Biochemist: Which surface does this minibinder cover? The target is a FimB/Mfa2 family fimbrial subunit from Phocaeicola barnesiae, possibly one domain of it.

Target: GTARALTDFINPLPDYLYSGTERITVMADDTLRMNLDVTQRVRDLHIELTVTEGAPERIAAITGTLSGVAEAYDLRNETLYGEAVSTRPTFTRDGDKVSADLRLLGTMGDAQTLSILLTFSNGDTQSIESDLTEVLAGFNGSTDPFTLTGNLRTPVEGGFSGSIDGWQQADGGYADAH

Starting binder: MARKKRPKELEIQITIARPEDGKKIREGVVTVNGKVYRIPPSFISFSINLAVRLRDDGSITLIFEKDGKELEIEIRPR

The two are predicted to dock like this:
């Protein structure tokens, strides 16, 4: 079976899911002995943004949407299934760091877009859309935690949009030789 | 030799759900040809030893083994 959100948004932090499927043939009055291994089906995504422009302490609320994620997983065929949908990460701020944790079945569709709405203490807002398609291109390739870092710019002067730049996959557990 | 030559094809699927800390399995489920059975977490691991027996009456016995203990599930033909 599959779970489908009625609001076009899926749970950003489902339980870890593991599954395995085997097809066997057993003869009458016979016993078949087997080992069945299960594979992890959700992968951790950690997003960490560093505020490099603006005053982070003025941020009162952060809401976000990540699009282009898989709605379902076909346990029988062991593949992503369904449509590209969205999820709503919960962002938190600690000093100049803004972060969210998600658990995803995978990415799906032509693009992955992160949309963030910042609400400031004075009630003003800034909307940011950022294309994550390239930096998430390897997301479906393994099950290890996946971390993205970027720079959040939120100009103080009214009338300017916020932005995110410098997206990188951090960590893989090994420093870049550069 | 059993004259019967009645092989039975089985699709066996196991799913495991585990909460955030990853230490304790909260739920284990085995599905055999669409029929769903819950498995006590103490018999579930990420690599599961299983014996599958097909009896003459068409019933299936699944035997899960872990830590020297066995759990037996009988699946009636209807």
């Amino acid at each position: 079976g599959t779970a489908r959100a009625l609001t076009d948004f899926i749970n950003p932090l489902p339980d870890y899911l593991y599954s395995g499927t085997e097809r066997i043939t057993v003869m009458a009055d016979d016993t078949l002995r087997m080992n069945l291994d299960v594979t992890q089906r959700v992968r951790d995504l950690h997003i960490e943004l560093t505020v490099t422009e603006g005053a982070p302490e003025r941020i009162a609320a952060i809401t976000g949407t990540l699009s282009g994620v898989a709605e379902a997983y076909d346990l029988r065929n062991e593949t992503l299934y369904g449509e590209a949908v969205s999820t709503r990460p919960t962002f938190t701020r600690d000093g100049d760091k803004v972060s969210a944790d998600l658990r995803l079945l995978g990415t799906m569709g032509d693009a992955q877009t992160l949309s963030i709405l910042l609400t400031f203490s004075n009630g003003d807002t800034q909307s940011i859309e950022s294309d994550l398609t390239e930096v998430l291109a390897g997301f479906n390739g393994s099950t290890d935690p996946f971390t993205l870092t970027g720079n959040l710019r939120t100009p103080v002067e009214g009338g300017f949009s916020g932005s995110i730049d410098g997206w990188q996959q951090a960590d893989g557990g090994y420093a870049d030789a550069h | 030799m059993a004259r019967k030559k009645r092989p039975k094809e089985l699709e066996i699927q196991i799913t495991i759900a585990r909460p955030e800390d990853g230490k304790k399995i909260r739920e284990g489920v085995v599905t055999v040809n669409g029929k769903v059975y819950r498995i006590p977490p103490s018999f579930i691991s990420f690599s599961i030893n299983l014996a599958v027996r097909l009896r003459d009456d068409g019933s299936i016995t699944l035997i899960f083994e872990k830590d020297g203990k066995e759990l037996e599930i009988e699946i009636r033909p209807r």

Structural biologist: It covers two exposed strand edges. The binder's first strand pairs with target Tyr16 through Val26, and its fourth strand and adjoining loop follow target Asp29 through Val38. All structures and outcomes here are computed, not measured.

Biochemist: What does Q13K+F46P+S47D+L50I do? Binder Gln13 touches target Thr21 and Leu75, while binder Phe46, Ser47 and Leu50 line target Met34 through Val38.

Structural biologist: It scores far below the start. Binder Lys13 gains a salt bridge to target Glu78, but Pro46 loses the backbone bond to target Val38, and Asp47 loses serine's hydrogen bonds. Proline has no amide hydrogen, which may help unravel the pairing.

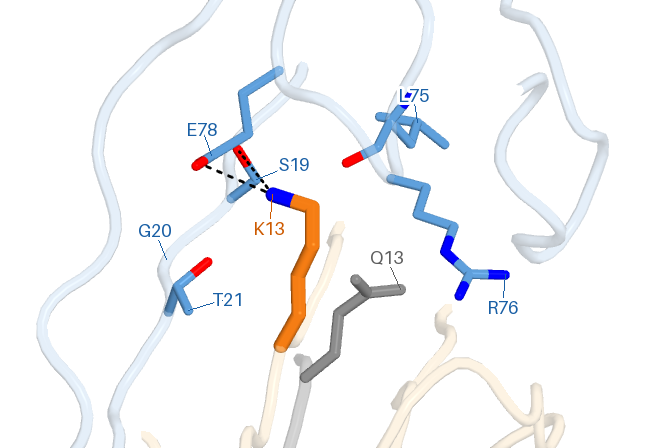
Q13K near target Thr21, Leu75 and Glu78, with the old side chain gray, the new one orange and target residues blue. Only one of the repeated predictions is pictured each time, with dashes for its possible hydrogen bonds; some don't hold up in repeat predictions, and the text doesn't count them.

Biochemist: And K8E+I12Y+R18K+E20P? In order, the original residues contact target Val26, Ile24, Tyr18 and Arg103.

Structural biologist: The modelled interaction gets much weaker. Binder Tyr12 reaches target Met34, but the hydrogen bond to target Tyr18 and salt bridge to Arg103 disappear. Those losses, or crowding by the tyrosine, could be responsible.

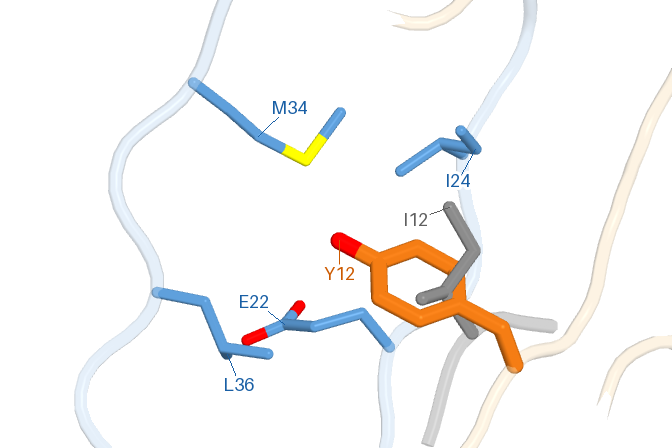
I12Y among target Glu22, Ile24, Met34 and Leu36.

Biochemist: What about E9V+T15R+S45F+N49Q? Binder Thr15 rests on target Leu75, Asn49 hydrogen-bonds to target Asn35, and the others hardly make contact.

Structural biologist: This variant is expected to be a weaker binder. Its Arg15 adds contact with target Leu17, but binder positions 48 and 49 lose their bonds to target Asn35, perhaps because the longer glutamine fits poorly.

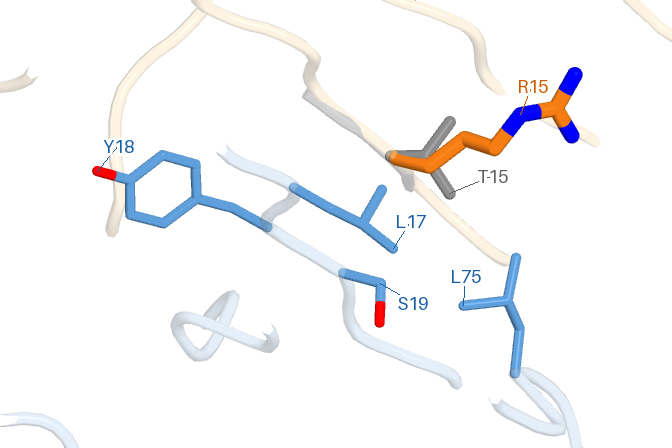
T15R beside target Leu17 and Leu75.

Biochemist: How does I14W+L50K fare? Binder Ile14 lies against target Leu36 and Val38, and Leu50 against target Met34.

Structural biologist: It scores far below the start. Binder Trp14 keeps those neighbors, but Lys50 shifts its packing to target Leu36, and hydrogen bonds to target Asn35 break. A bulky ring and a charge together probably disturb this nonpolar patch.

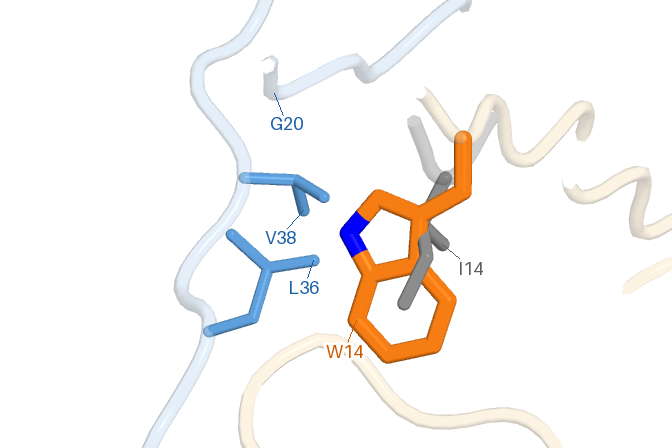
I14W with target Gly20, Leu36 and Val38.

Biochemist: And Q13I+E20D? Binder Gln13 hydrogen-bonds to target Thr21 and touches Leu75, while binder Glu20 pairs with target Arg103.

Structural biologist: The modelled interaction gets stronger, making this the current lead. Binder Ile13 nestles against target Thr21, Leu75 and Arg76, and Asp20 keeps the salt bridge. Nonpolar packing may suit that spot better than a hydrogen bond, though neither mutation is isolated.

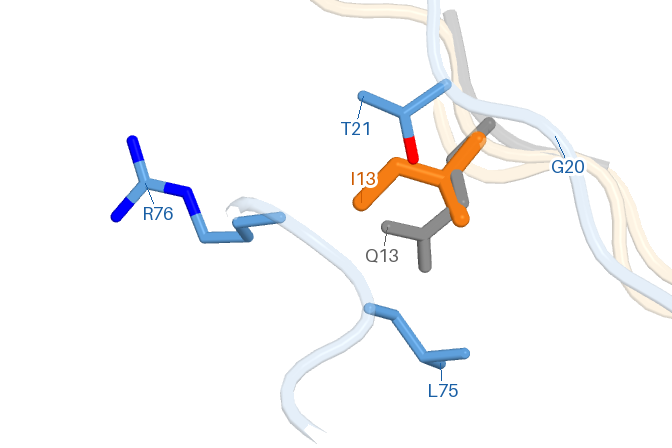
Q13I beside target Thr21, Leu75 and Arg76.

Biochemist: On that background, what about S47T+L54E? Binder Ser47 bonds to target Asn35 and Asp37; Leu54 covers target Val26, Met27 and Ala28.

Structural biologist: It scores below the current lead. Binder Glu54 retains only target Ala28, losing backbone bonds to Asp29 and Asp30, and binder Thr47 no longer bonds to target Asn35. A carboxylate probably sits badly between nonpolar and acidic neighbors.

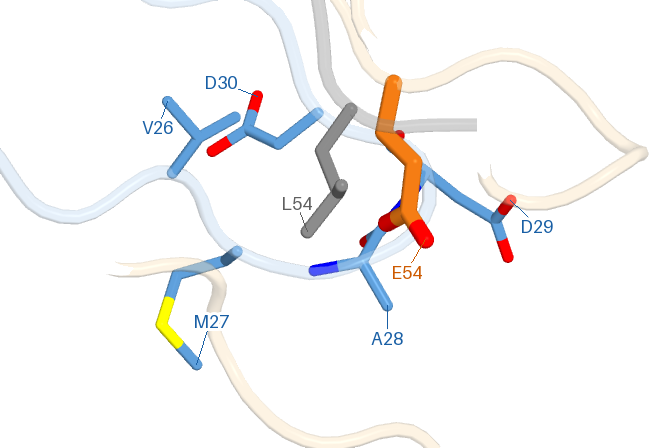
L54E with target Val26 through Asp30.

Biochemist: What of R3M+K5R+P19A+R53F? Binder Arg3 has no steady partner, Lys5 touches target Met27, Pro19's backbone bonds to target Arg103, and Arg53 grazes target Asp30 and Thr31.

Structural biologist: The prediction hardly moves, so the current lead stays. Binder Phe53 lies across target Asp29 through Thr31, but backbone bonds to target Arg103 and Asp30 go. Gains and losses may cancel.

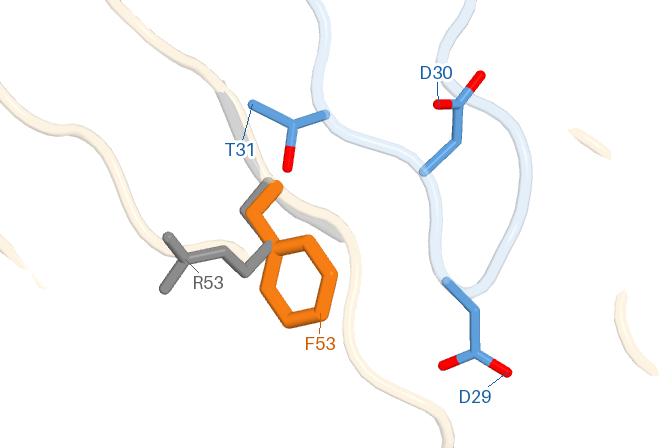
R53F near target Asp29, Asp30 and Thr31.

Biochemist: And A51Y+D56E? Binder Ala51 touches target Arg33, and Asp56 sits near target Asp29.

Structural biologist: It scores about level and is not kept. Binder Tyr51 hydrogen-bonds to target Arg33 and touches Thr31, while binder Glu56 still faces a like charge. The added contacts bring no evident benefit.

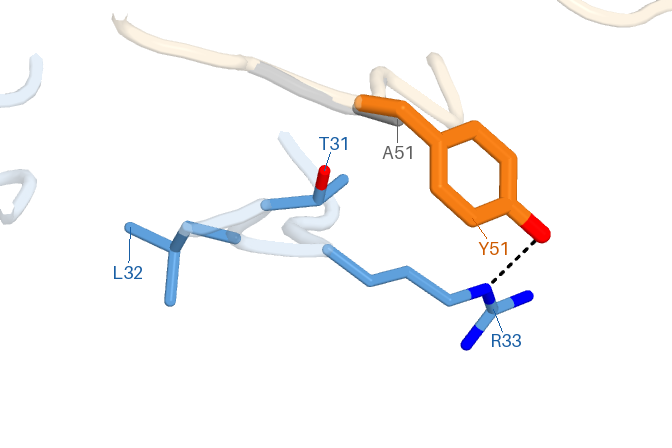
A51Y beside target Thr31 and Arg33.

Biochemist: How about K4E+I12A+F46Y+L54F? Binder Lys4 skims target Ala28, Ile12 meets target Ile24, Phe46 meets target Tyr18 and Val38, and Leu54 covers target Val26 through Ala28.

Structural biologist: This is expected to be a much weaker binder. Its Ala12, Tyr46 and Phe54 lose packing against target Ile24, Val38 and Met27, respectively. Their backbone bonds survive, suggesting that strand pairing also needs well-fitted side chains.

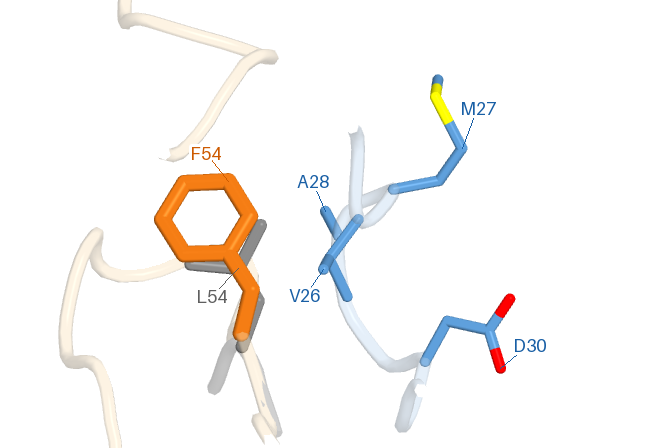
L54F with target Val26, Met27 and Ala28.

Biochemist: And R6Y+D20P+R53Y+D56E? Both binder arginines only brush the target, Asp20 pairs with target Arg103, and Asp56 neighbors target Asp29.

Structural biologist: The modelled interaction is essentially unchanged, and the current lead stands. Binder Tyr6 makes a backbone bond to target Ala28, and Tyr53 bonds to target Asp29. Binder Pro20 gives up the salt bridge, which seems dispensable or compensated.

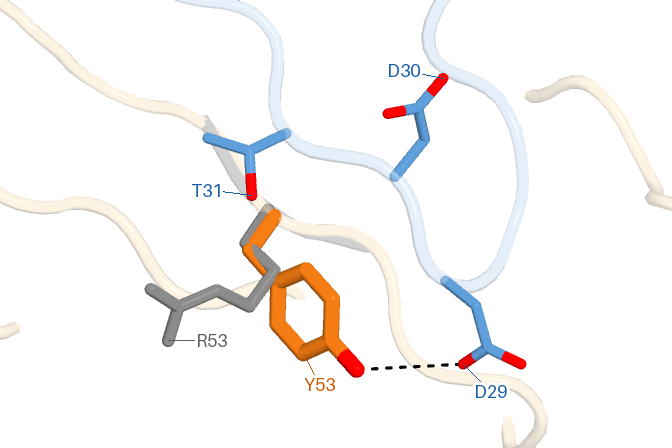
R53Y near target Asp29, Asp30 and Thr31.

Biochemist: What happens with L10E+I12T+R53K+L54S? Binder Leu10 and Ile12 flank target Ile24, Arg53 grazes target Thr31, and Leu54 covers target Val26 through Ala28.

Structural biologist: It scores far below the current lead. The first strand slips, so binder Thr12 takes over Leu10's backbone pairing with target Ile24, and binder Ile14 pairs with target Glu22. The lost nonpolar side chains probably help set the register.

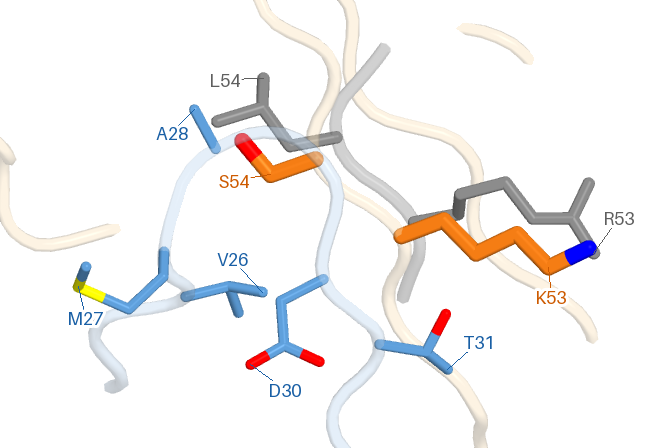
L54S+R53K with target Val26, Met27, Ala28 and Thr31.

Biochemist: And K8E+I16Q? Binder Lys8 pairs through its backbone with target Val26; Ile16 contacts target Tyr18 and Val38.

Structural biologist: Predicted binding is about the same, and neither mutation is kept. Binder Gln16 loses target Val38 but still touches Tyr18. Both positions retain their backbone bonds, which may explain the tolerance.

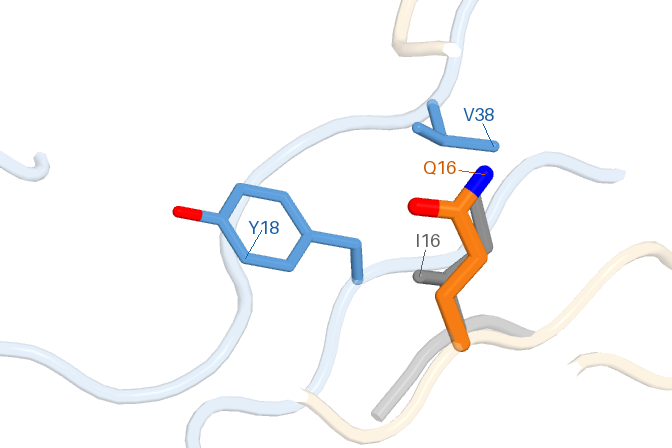
I16Q beside target Tyr18 and Val38.

Biochemist: What about P19A+A51S? Those binder residues contact target Arg103 and Arg33, respectively.

Structural biologist: It scores roughly level, leaving the current lead in place. Binder Ser51 gains a hydrogen bond to target Arg33, while Ala19 loses the one to target Arg103, possibly an even trade.

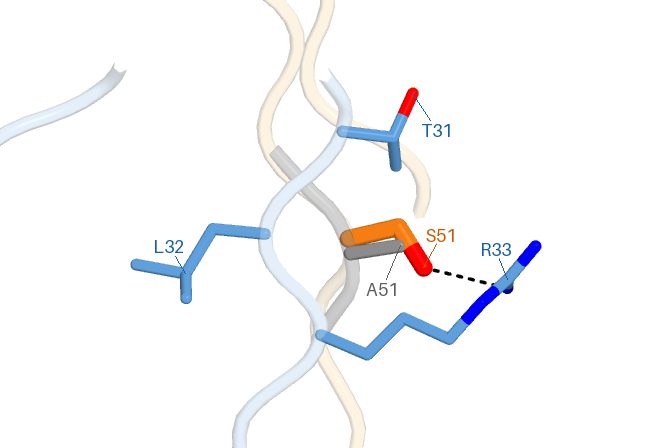
A51S near target Thr31, Leu32 and Arg33.

Biochemist: And I14S+I48S? Binder Ile14 rests on target Leu36 and Val38, and Ile48's backbone bonds to target Asn35 and Leu36.

Structural biologist: The modelled interaction holds steady, so the current lead remains. Both serines keep their strand pairing, and Ser14 adds a bond to target Gly20. Binder Ile12, Leu50 and Phe64 now contact target Leu36, plausibly making up for the lost bulk.

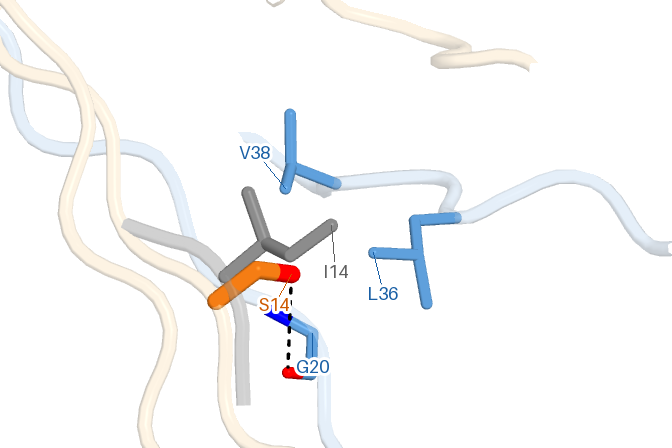
I14S with target Gly20, Leu36 and Val38.

Biochemist: How does P7I+R18E+F46Y+I48V do? Binder Pro7 touches target Met27, Arg18 and Phe46 touch target Tyr18, and Ile48 pairs with target Leu36.

Structural biologist: It is expected to be a stronger binder and becomes the current lead. Its Ile7, Tyr46 and Val48 keep the same partners, while Glu18 loses target Tyr18, so the contacts don't explain the gain. Replacing proline might favor the strand, but no single mutation can take the credit.

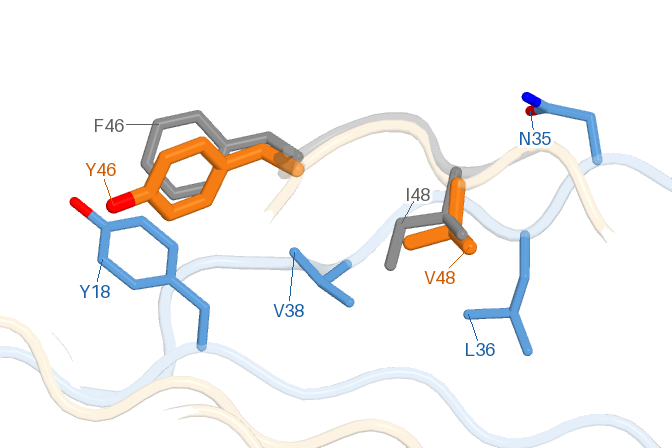
F46Y+I48V among target Tyr18, Asn35, Leu36 and Val38.

Biochemist: From there, what about I12V+S47L+A51L+E65Q? Binder Ile12 meets target Ile24, Ser47 bonds to target Asn35 and Asp37, Ala51 touches target Arg33, and Glu65 has no steady partner.

Structural biologist: The modelled interaction gets much weaker. Although binder Gln65 bonds to target Arg33, Val12 loses its packing, Leu47 loses serine's hydrogen bonds, and Tyr46 unpairs from target Val38. Both edges probably loosen.

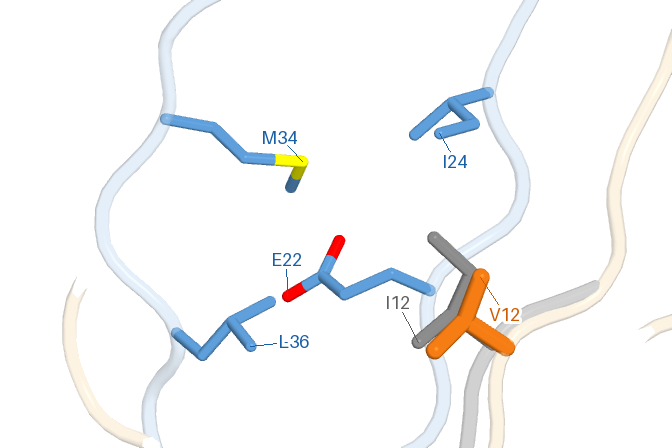
I12V among target Glu22, Ile24, Met34 and Leu36.

Biochemist: And E11Q+I12Y+I13T+D20Y? Binder Glu11 forms salt bridges with target Arg23 and Arg76, Asp20 with target Arg103, and the isoleucines touch target Ile24 and Leu75.

Structural biologist: This variant scores far below the current lead. Those salt bridges vanish, and binder Thr13 trades its packing for a hydrogen bond to target Thr21. Binder Tyr12 reaches target Met34 and Leu36, but may crowd them or simply fail to offset the losses.

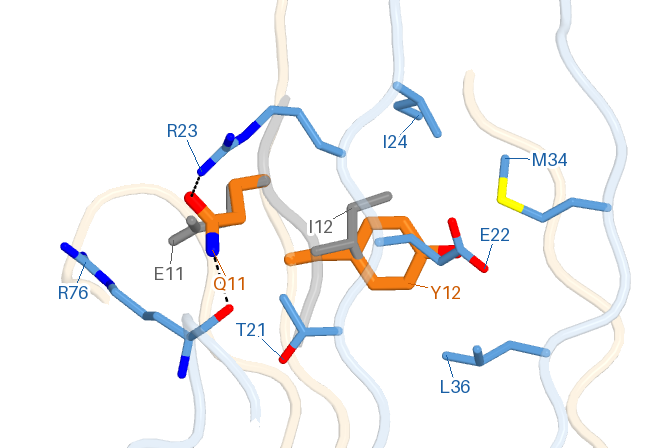
I12Y+E11Q with target Arg23, Ile24, Met34 and Arg76.

Biochemist: What does I7Y+E9V+L10D+L54I do? Binder Ile7 and Leu54 both touch target Met27, while Leu10 rests on target Ile24, which binder Glu9 only skims.

Structural biologist: It is expected to be a much weaker binder. Its Tyr7 and Val9 take over the backbone bonds to target Val26 and Ile24, Asp10 nearly loses contact, and Ile54 covers less. A charge beside target Ile24 probably pushes the strand out of register.

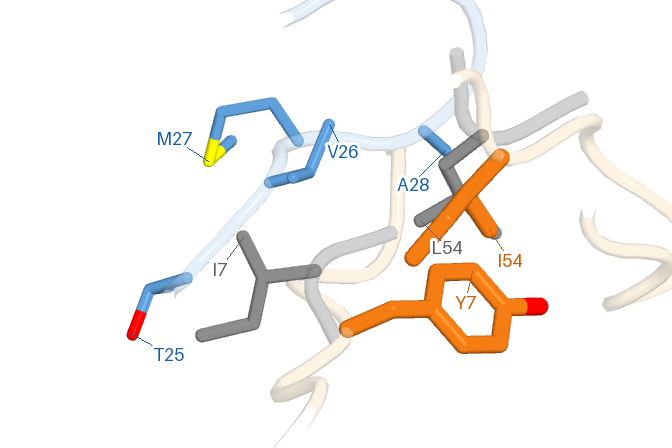
L54I+I7Y beside target Thr25 through Ala28.

Biochemist: Which design is best overall?

Structural biologist: The one carrying P7I+Q13I+R18E+E20D+F46Y+I48V. It scores far above the start, with a confidently predicted interface.

Its sequence: MARKKRIKELEIIITIAEPDDGKKIREGVVTVNGKVYRIPPSFISYSVNLAVRLRDDGSITLIFEKDGKELEIEIRPR

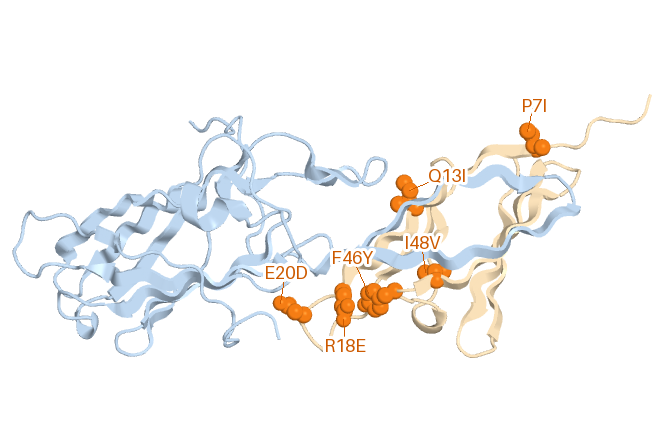
The final complex, with the target pale blue, the binder pale orange and side chains that differ from the start as orange spheres.

Biochemist: So what does this target want from a binder?

Structural biologist: The predictions favor backbone pairing along both edges, supported by fitted aliphatic side chains: binder Leu10 and Ile12 on target Ile24, Ile13 on target Leu75, Leu50 on target Met34, and Leu54 over target Val26 through Ala28. Among polar contacts, they favor an acid at binder position 11 for target Arg23 and Arg76, and short hydrogen-bonding residues, binder Ser47 and Asn49, beside target Asn35.

Because the mutations come in groups, these assignments are inferences. Still, every variant altering binder Leu10, Ile12, Ser47 or Leu54 scores lower, whereas positions 14, 16 and 48 can accept polar residues, and extra contacts from 51 and 53 bring no clear gain. The predictions argue against charges at binder positions 10, 50 and 54, proline at 46, and either shrinking or enlarging Ile12.